The site on this bacterial KANL3/Tex30 alpha/beta hydrolase-like domain poses a mixed chemical problem. An exposed strand edge offers backbone hydrogen bonds, the neighbouring helices present hydrocarbon side chains interspersed with carboxylates, and polar loops border both. A binder has to cover the nonpolar surface while repaying the polar groups for the water they lose.

The target sequence is: MGKARKVRDEVLLALETPVLFVQGTRDRLCPLETLGEVRARMSAPNELFVVETGDHSLQVTKTHTKQTGVTQAESDAAVLAAIEAFLAQAAE

The starting design, an 80-residue minibinder, is: QSLFEFLLELFESGIFIDIFILAKDEEVLEEYLEAVRKIKEMIEENIEDFEDEIYISSLEGSERILEMLIERLKKRRERR

Structure prediction before any mutation:
């Protein structure tokens, strides 16, 4: 609790290079809300790819797999595709 | 400032991001992966509490994705 109030975001605020963030919806180390607040203040162009039910290691739940059919391997492949698309746009 | 020093500073800032990708040359990804591994080793050498185990687990997730990404991009280059 107190550590979140002392978050030092200076490194990200100083960043000028475009960045892609990949974040899970169950990540408690860096909640999406906290990241969203920092992203809004960054001058660098930035994009976010969200991993539904992804934890801090981007592992999805078995419940998510049963409900949607998306396996861990398919979730990882989507992350890779998002990163590749981002890098391809940056190269242009 | 090296990518390792940048990542270490980011880690110490209290913002522990699962993965972030800078719009740079693909070859920088191997430097990123090496930085992730070094930070993981630093934590493993001095584990003090359960949060360190969570940090290690998060870095292992980053390592998994980066290893797959680098291999995929390397294969793409070889087909060109």
């Amino acid at each position: 609790m107190g550590k979140a109030r002392k978050v030092r975001d200076e490194v990200l605020l100083a960043l000028e290079t475009p960045v892609l963030f990949v974040q899970g919806t169950r990540d408690r180390l860096c909640p999406l809300e906290t990241l969203g607040e920092v992203r809004a203040r960054m001058s660098a162009p930035n994009e976010l790819f969200v991993v539904e039910t992804g934890d801090h290691s981007l592992q999805v739940t078995k419940t998510h797999t049963k409900q949607t059919g998306v396996t861990q391997a398919e979730s990882d492949a989507a992350v890779l595709a998002a990163i590749e698309a981002f890098l391809a746009q940056a190269a242009e | 400032q090296s990518l390792f020093e940048f990542l270490l500073e980011l880690f110490e800032s209290g913002i522990f991001i699962d993965i972030f990708i800078l719009a740079k040359d693909e070859e920088v990804l191997e430097e990123y992966l090496e930085a992730v591994r070094k930070i993981k080793e630093m934590i493993e050498e001095n584990i003090e509490d359960f949060e360190d185990e969570i940090y290690i687990s998060s870095l292992e997730g980053s390592e998994r994705i980066l290893e797959m990404l680098i291999e995929r991009l390397k294969k793409r280059r070889e087909r060109r």

Every structure described here, and every gain, loss or tie, is a computed estimate rather than a measurement. Each variant is built on and compared with the baseline, the best design up to that point. Edits always refer to the binder.

## Variant 1: strand and third helix

Versus the baseline, F20L+I65V+L69M is predicted to bind about equally well. On the binder's strand, leucine covers target V19 and F21 as phenylalanine does, suggesting that the ring is dispensable. In the third helix, valine withdraws from target D76 and V79, while methionine keeps target L80 and I83 and also reaches E84. The starting design remains the baseline.

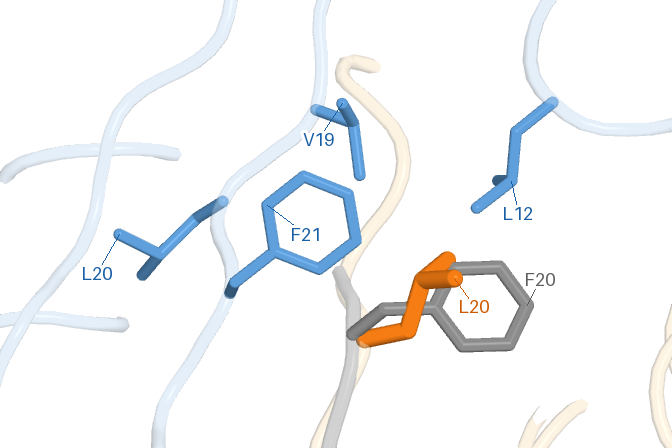
F20L beside target V19 and F21, with the old side chain in gray, the new one in orange and target residues in blue. In every panel, a dashed line is a polar contact in that particular model; the text counts only contacts that most of the models share.

## Variant 2: positions 17 and 23

Swapping in I17Y+A23L should leave an about equally good binder. The loop tyrosine exchanges target L12 and F21 for R5 and L29. At the start of the second helix, leucine rests on target L15 and T17, giving up alanine's packing on P18 and F86 and its backbone bond to P18. The new contacts may offset the old, and neither edit is kept.

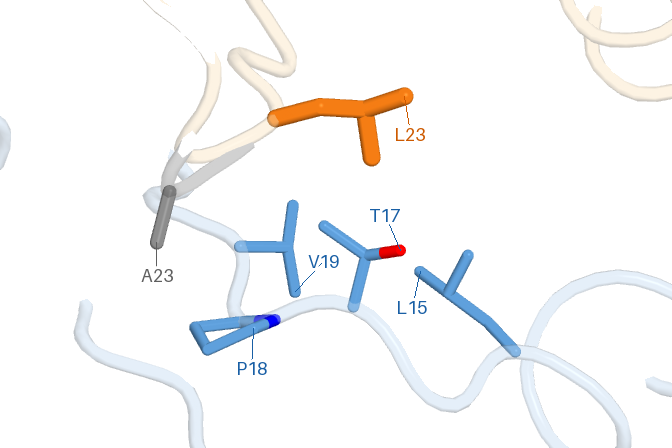
A23L near target L15, T17 and P18, with the old binder laid onto the new pose.

## Variant 3: proline and glutamate

In silico, L29P+R72E lowers affinity for the target. Binder R72, in the third helix, lies across target L80 and forms a salt bridge with E84; glutamate loses both and confronts E84 with a like charge. Binder L29 only grazes target L87, but proline could distort the second helix. Either edit may contribute, and both are dropped.

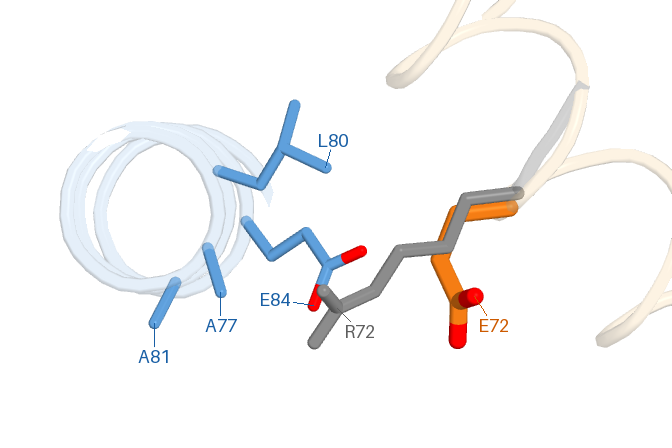
R72E facing target L80 and E84.

## Variant 4: the approach to the strand

Introduced into the binder, S13E+I17P+D18S improves predicted affinity. Binder D18 sits uncomfortably near target D27, whereas serine hydrogen-bonds to that carboxylate and to the backbone of target H56. Proline keeps target F21, releases L12 and may stiffen the loop. At the end of the first helix, glutamate hydrogen-bonds to the backbone of target E10 and V11, despite E10's like charge. Relief of repulsion at position 18 is a plausible cause, though no edit is isolated. All three enter the baseline.

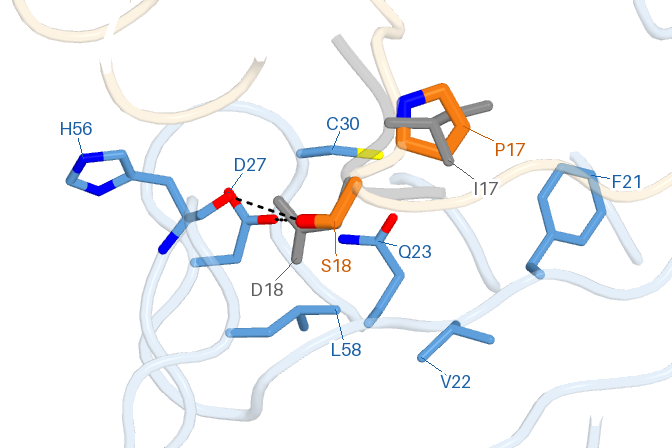
D18S and I17P among target F21, Q23, D27, H56 and L58.

## Variant 5: polar side chains

The computed verdict on I21H+E26Q+I54K is a setback. Binder I21 pairs its backbone with target L20 and packs against I83, F86 and L87. Histidine abandons all of this for target L15 and T17, probably because a polar ring suits that hydrocarbon patch poorly. Lysine in the third helix also loses target H56, and glutamine gives up a marginal touch on target L87. The baseline stands.

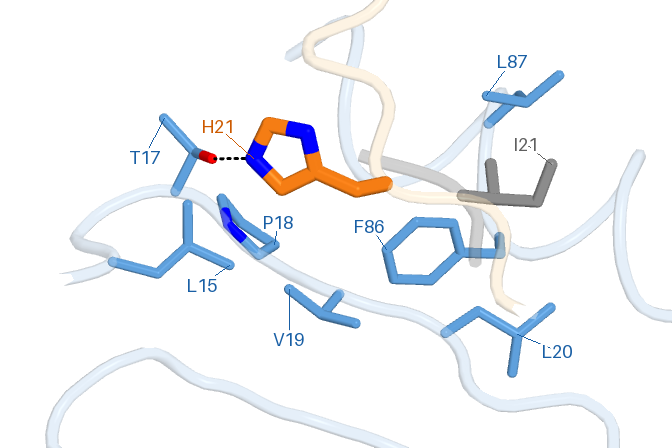
I21H with target L15, T17, L20, F86 and L87.

## Variant 6: positions 42 and 50

Against the baseline, M42R+F50Y likely ties on binding. Arginine in the second helix loses methionine's contact with target M1, and position 50 makes no lasting contact with either ring. The target's N-terminus thus seems to contribute little. Neither edit is retained.

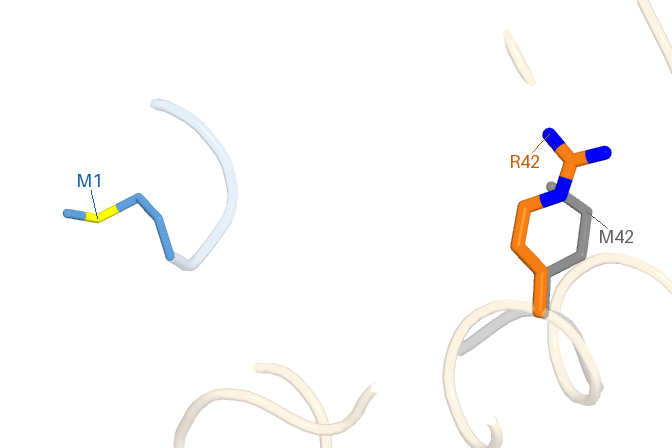
M42R near target M1.

## Variant 7: the first helix

L8F+E13K is expected to bind about as well as the baseline. Phenylalanine lets go of target M1. Lysine still packs on target R8 and V11, shedding both glutamate's hydrogen bonds and its repulsion with target E10. These effects may cancel, and position 13 appears to accept either charge. The baseline is unchanged.

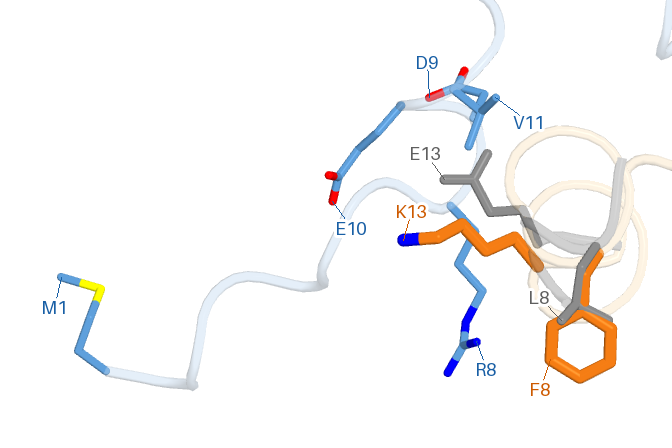
E13K and L8F with target M1, R8, E10 and V11.

## Variant 8: positions 10, 48 and 64

Swapping in L10M+E48H+R64A leaves a weaker binder in the model. Methionine in the first helix keeps target L12 and adds V11. However, the loop histidine forfeits a salt bridge with target K3, and alanine in the third helix removes arginine's salt bridge with target D76 and hydrogen bond to the backbone of target S57. Lost charge pairing is the likely cost, and the edits are discarded.

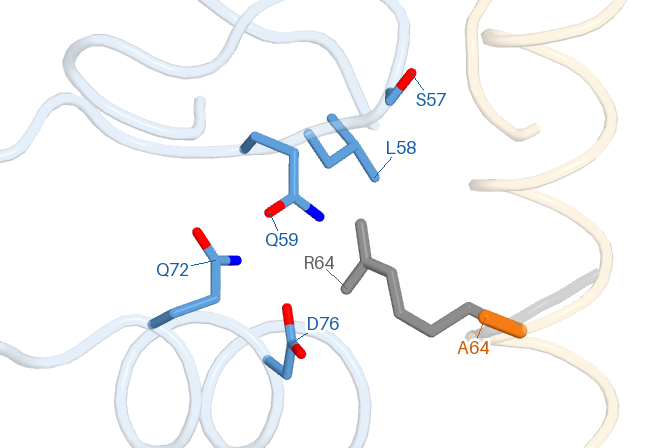
R64A opposite target S57 and D76.

## Variant 9: within the third helix

In silico, G61E+I65V lowers affinity sharply. Binder G61 just brushes target S57; glutamate pushes a side chain into that space and brings its charge near target D76. Valine again loses packing on target D76 and V79. Because I65V was part of a tie in variant 1, albeit in another background, suspicion falls mainly on G61E. Neither is carried forward.

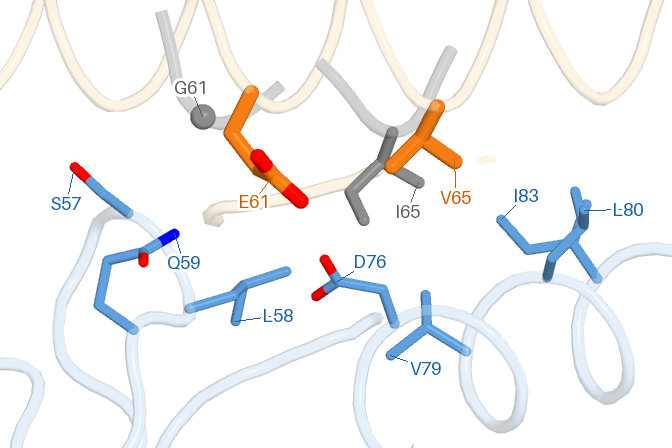
I65V and G61E with target S57, D76, V79, L80 and I83.

## Variant 10: smaller side chains

With L8V+F16L+R64A, predicted affinity is compromised. Valine loses target M1, a contact shed without evident penalty in variants 6 and 7, and loop position 16 skims target C30 before and after. Alanine once more breaks the links to target D76 and S57. This shared loss with variant 8 implicates binder R64, although it is never edited alone. The baseline holds.

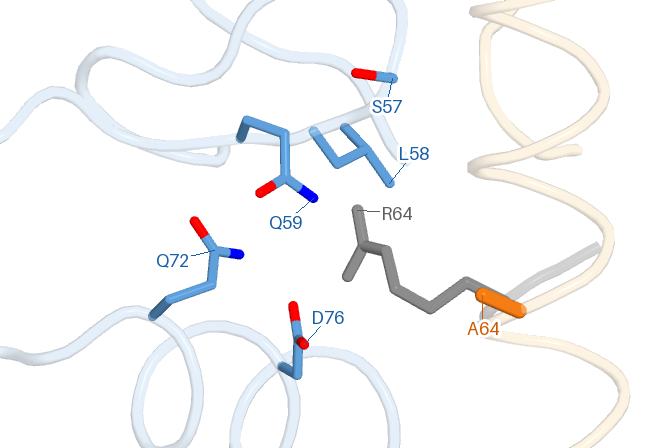
R64A with target S57, Q59 and D76.

## Variant 11: aliphatic replacements

F20I+I54L comes out as a predicted improvement. Isoleucine keeps target F21 but eases off V19, and leucine in the third helix retains target L29 and H56. Nearby, binder P17 gains target C30 and L35, and binder I19 gains target L58. The contacts at the edited positions do not explain the benefit, which may reflect closer seating or the preference of beta-branched residues for strands. Both edits join the baseline.

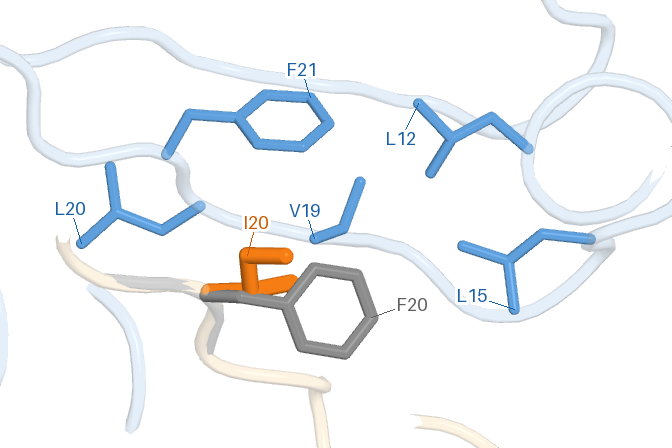
F20I beside target V19 and F21.

## Variant 12: positions 11, 21 and 48

Against the baseline, F11Y+I21K+E48D likely loses on binding. Positions 11 and 48 give up only contact with target M1. Lysine at 21 loses the backbone pairing with target L20 and the packing on I83, F86 and L87, consistent with the cost of putting a charge against hydrocarbon. None of the edits is kept.

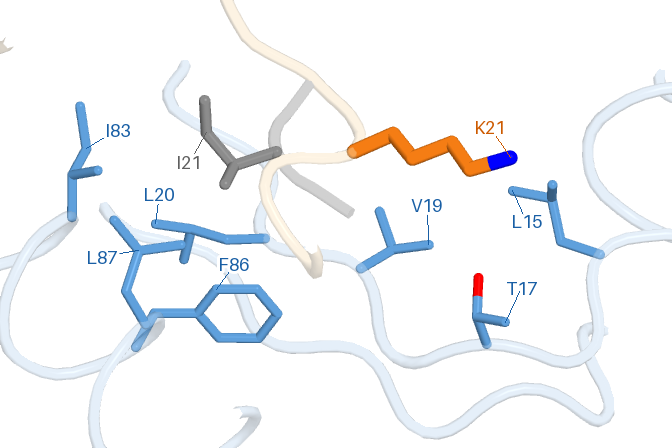
I21K with target V19, L20, I83, F86 and L87.

## Variant 13: beside the histidine loop

Y55L+S57G is modelled to bind worse than the baseline. Leucine still meets target L29, as tyrosine does, but glycine lacks the hydroxyl through which binder S57 hydrogen-bonds to target H56. Glycine may also loosen the third helix. The baseline keeps its tyrosine and serine.

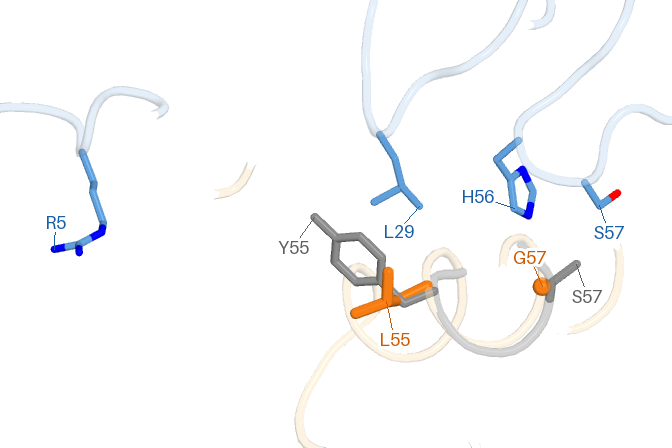
Y55L and S57G near target L29 and H56.

## Variant 14: tyrosine and serine

Swapping in I21Y+E51S is predicted to leave a much weaker binder. Tyrosine preserves the backbone bond to target L20 and packing on I83 and F86, but loses L87. Serine in the third helix removes only a glancing contact with target L29. Such modest changes hardly explain so large a drop, though a bulky phenol may fit poorly where isoleucine sits. Both edits are rejected.

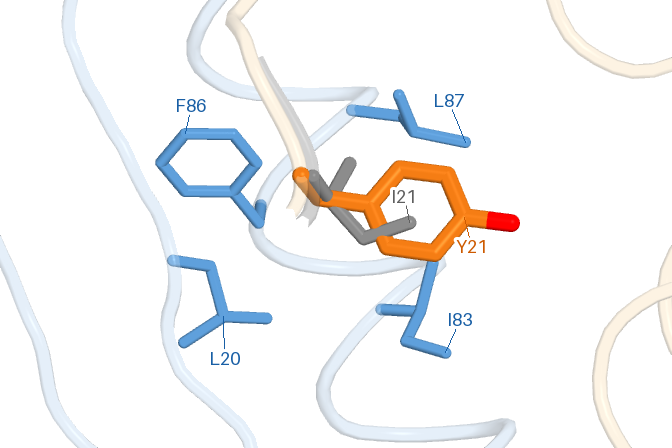
I21Y against target L20, I83, F86 and L87.

## Variant 15: alanine and two rings

In silico, I43A+E51W+L69Y should lower affinity. Tryptophan settles on target L29, and tyrosine extends position 69's packing to target L87, but binder R72 and L73 lose contact with target E84, salt bridge included. The tyrosine may crowd these neighbours, while alanine, at a position that scarcely meets the target, may weaken the binder's own packing. The baseline is retained.

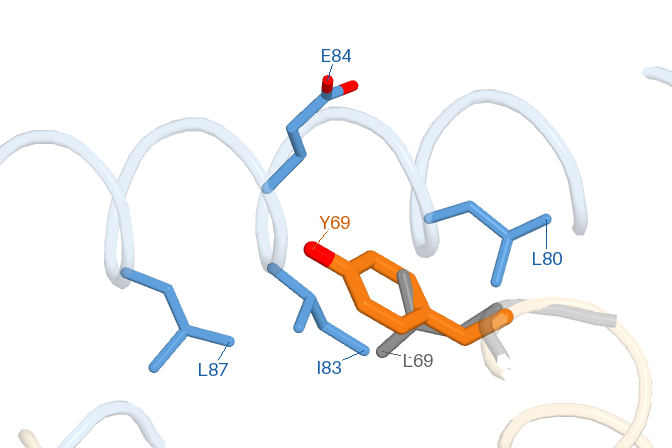
L69Y along target L80, I83, E84 and L87.

## Variant 16: loop and strand

Introduced into the binder, P17D+I19L+A23I severely compromises computed affinity. Aspartate leaves target F21, C30 and L35 and approaches the like charge of D27, while binder S18 loses its bonds to target D27 and H56. Leucine keeps target V22 but loses L58, and isoleucine at 23 loses target P18 and F86. The renewed acid pair echoes the starting design, but blame cannot be apportioned. All three edits are dropped.

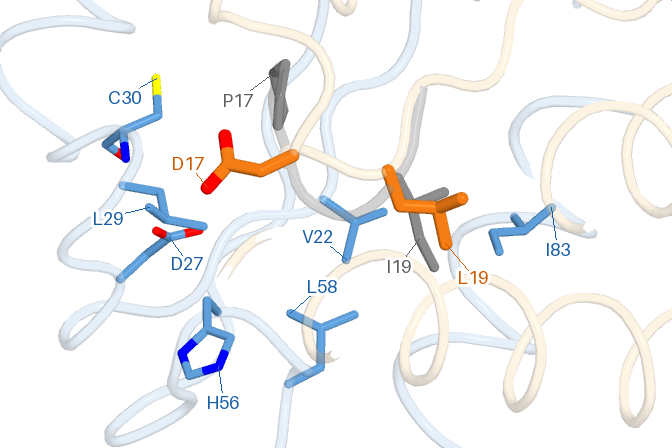
P17D and I19L with target V22, D27, L29, C30 and L58.

## Variant 17: along the strand

The predicted result of I19F+L22Q is an improvement. Phenylalanine keeps the backbone bond and packing with target V22 and trades L58 for I83, so its ring spans target strand and helix. Glutamine retains target L15 but releases V19, and binder S18 gains contacts with target Q23 while losing H56. The ring may fill the space better, though the edits are not separated. Both are adopted.

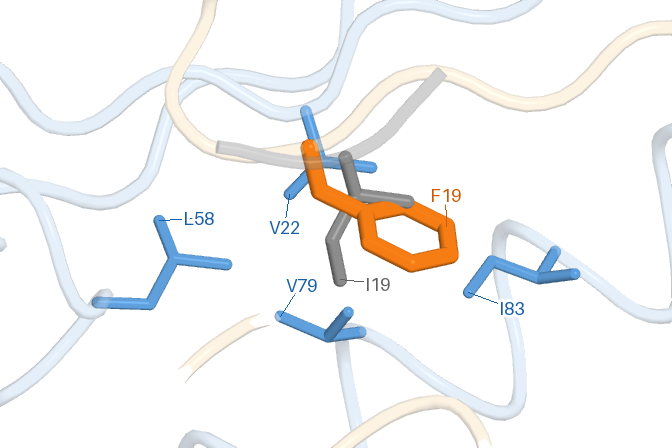
I19F among target V22, L58, V79 and I83.

## The resulting design

Variant 17 is the best overall, combining S13E+I17P+D18S, F20I+I54L and I19F+L22Q. It is predicted to bind far better than the starting design, with a confidently modelled interface.

Its sequence is: QSLFEFLLELFEEGIFPSFIIQAKDEEVLEEYLEAVRKIKEMIEENIEDFEDELYISSLEGSERILEMLIERLKKRRERR

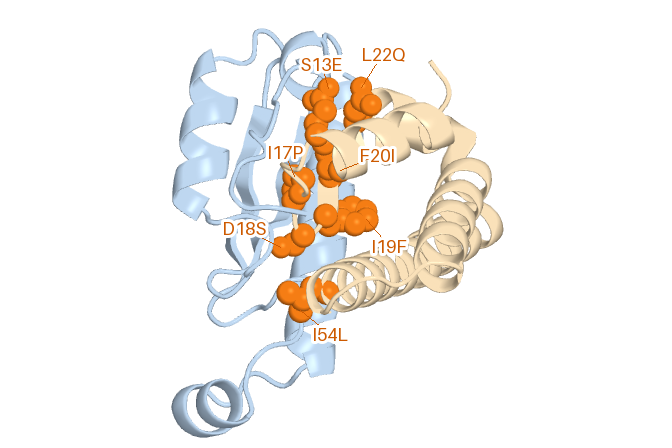
The final complex, with the target in pale blue, the binder in pale orange and side chains that differ from the start as orange spheres.

## What the target asks of a binder

The predictions favor a short binder strand whose backbone, at positions 19, 21 and the adjoining 23, pairs with target V22, L20 and P18. They favor phenylalanine at 19, a nonpolar residue such as isoleucine at 20, and isoleucine at 21 against target I83 and F86. Every variant with histidine, lysine or tyrosine at 21 fares worse, although each carries other edits.

Around this core, the models prefer proline at binder position 17 and a small, neutral hydrogen-bonding residue at 18, with no acid near target D27. Leucine at 54 and serine at 57 suit target H56. The third helix does best with aliphatic packing at 65, 68 and 69 and arginines at 64, 72 and 76 facing target D76 and E84. Acids at 61 or 72 and a large ring at 69 look best avoided, whereas the charge at 13 and contact with target M1 appear to matter little.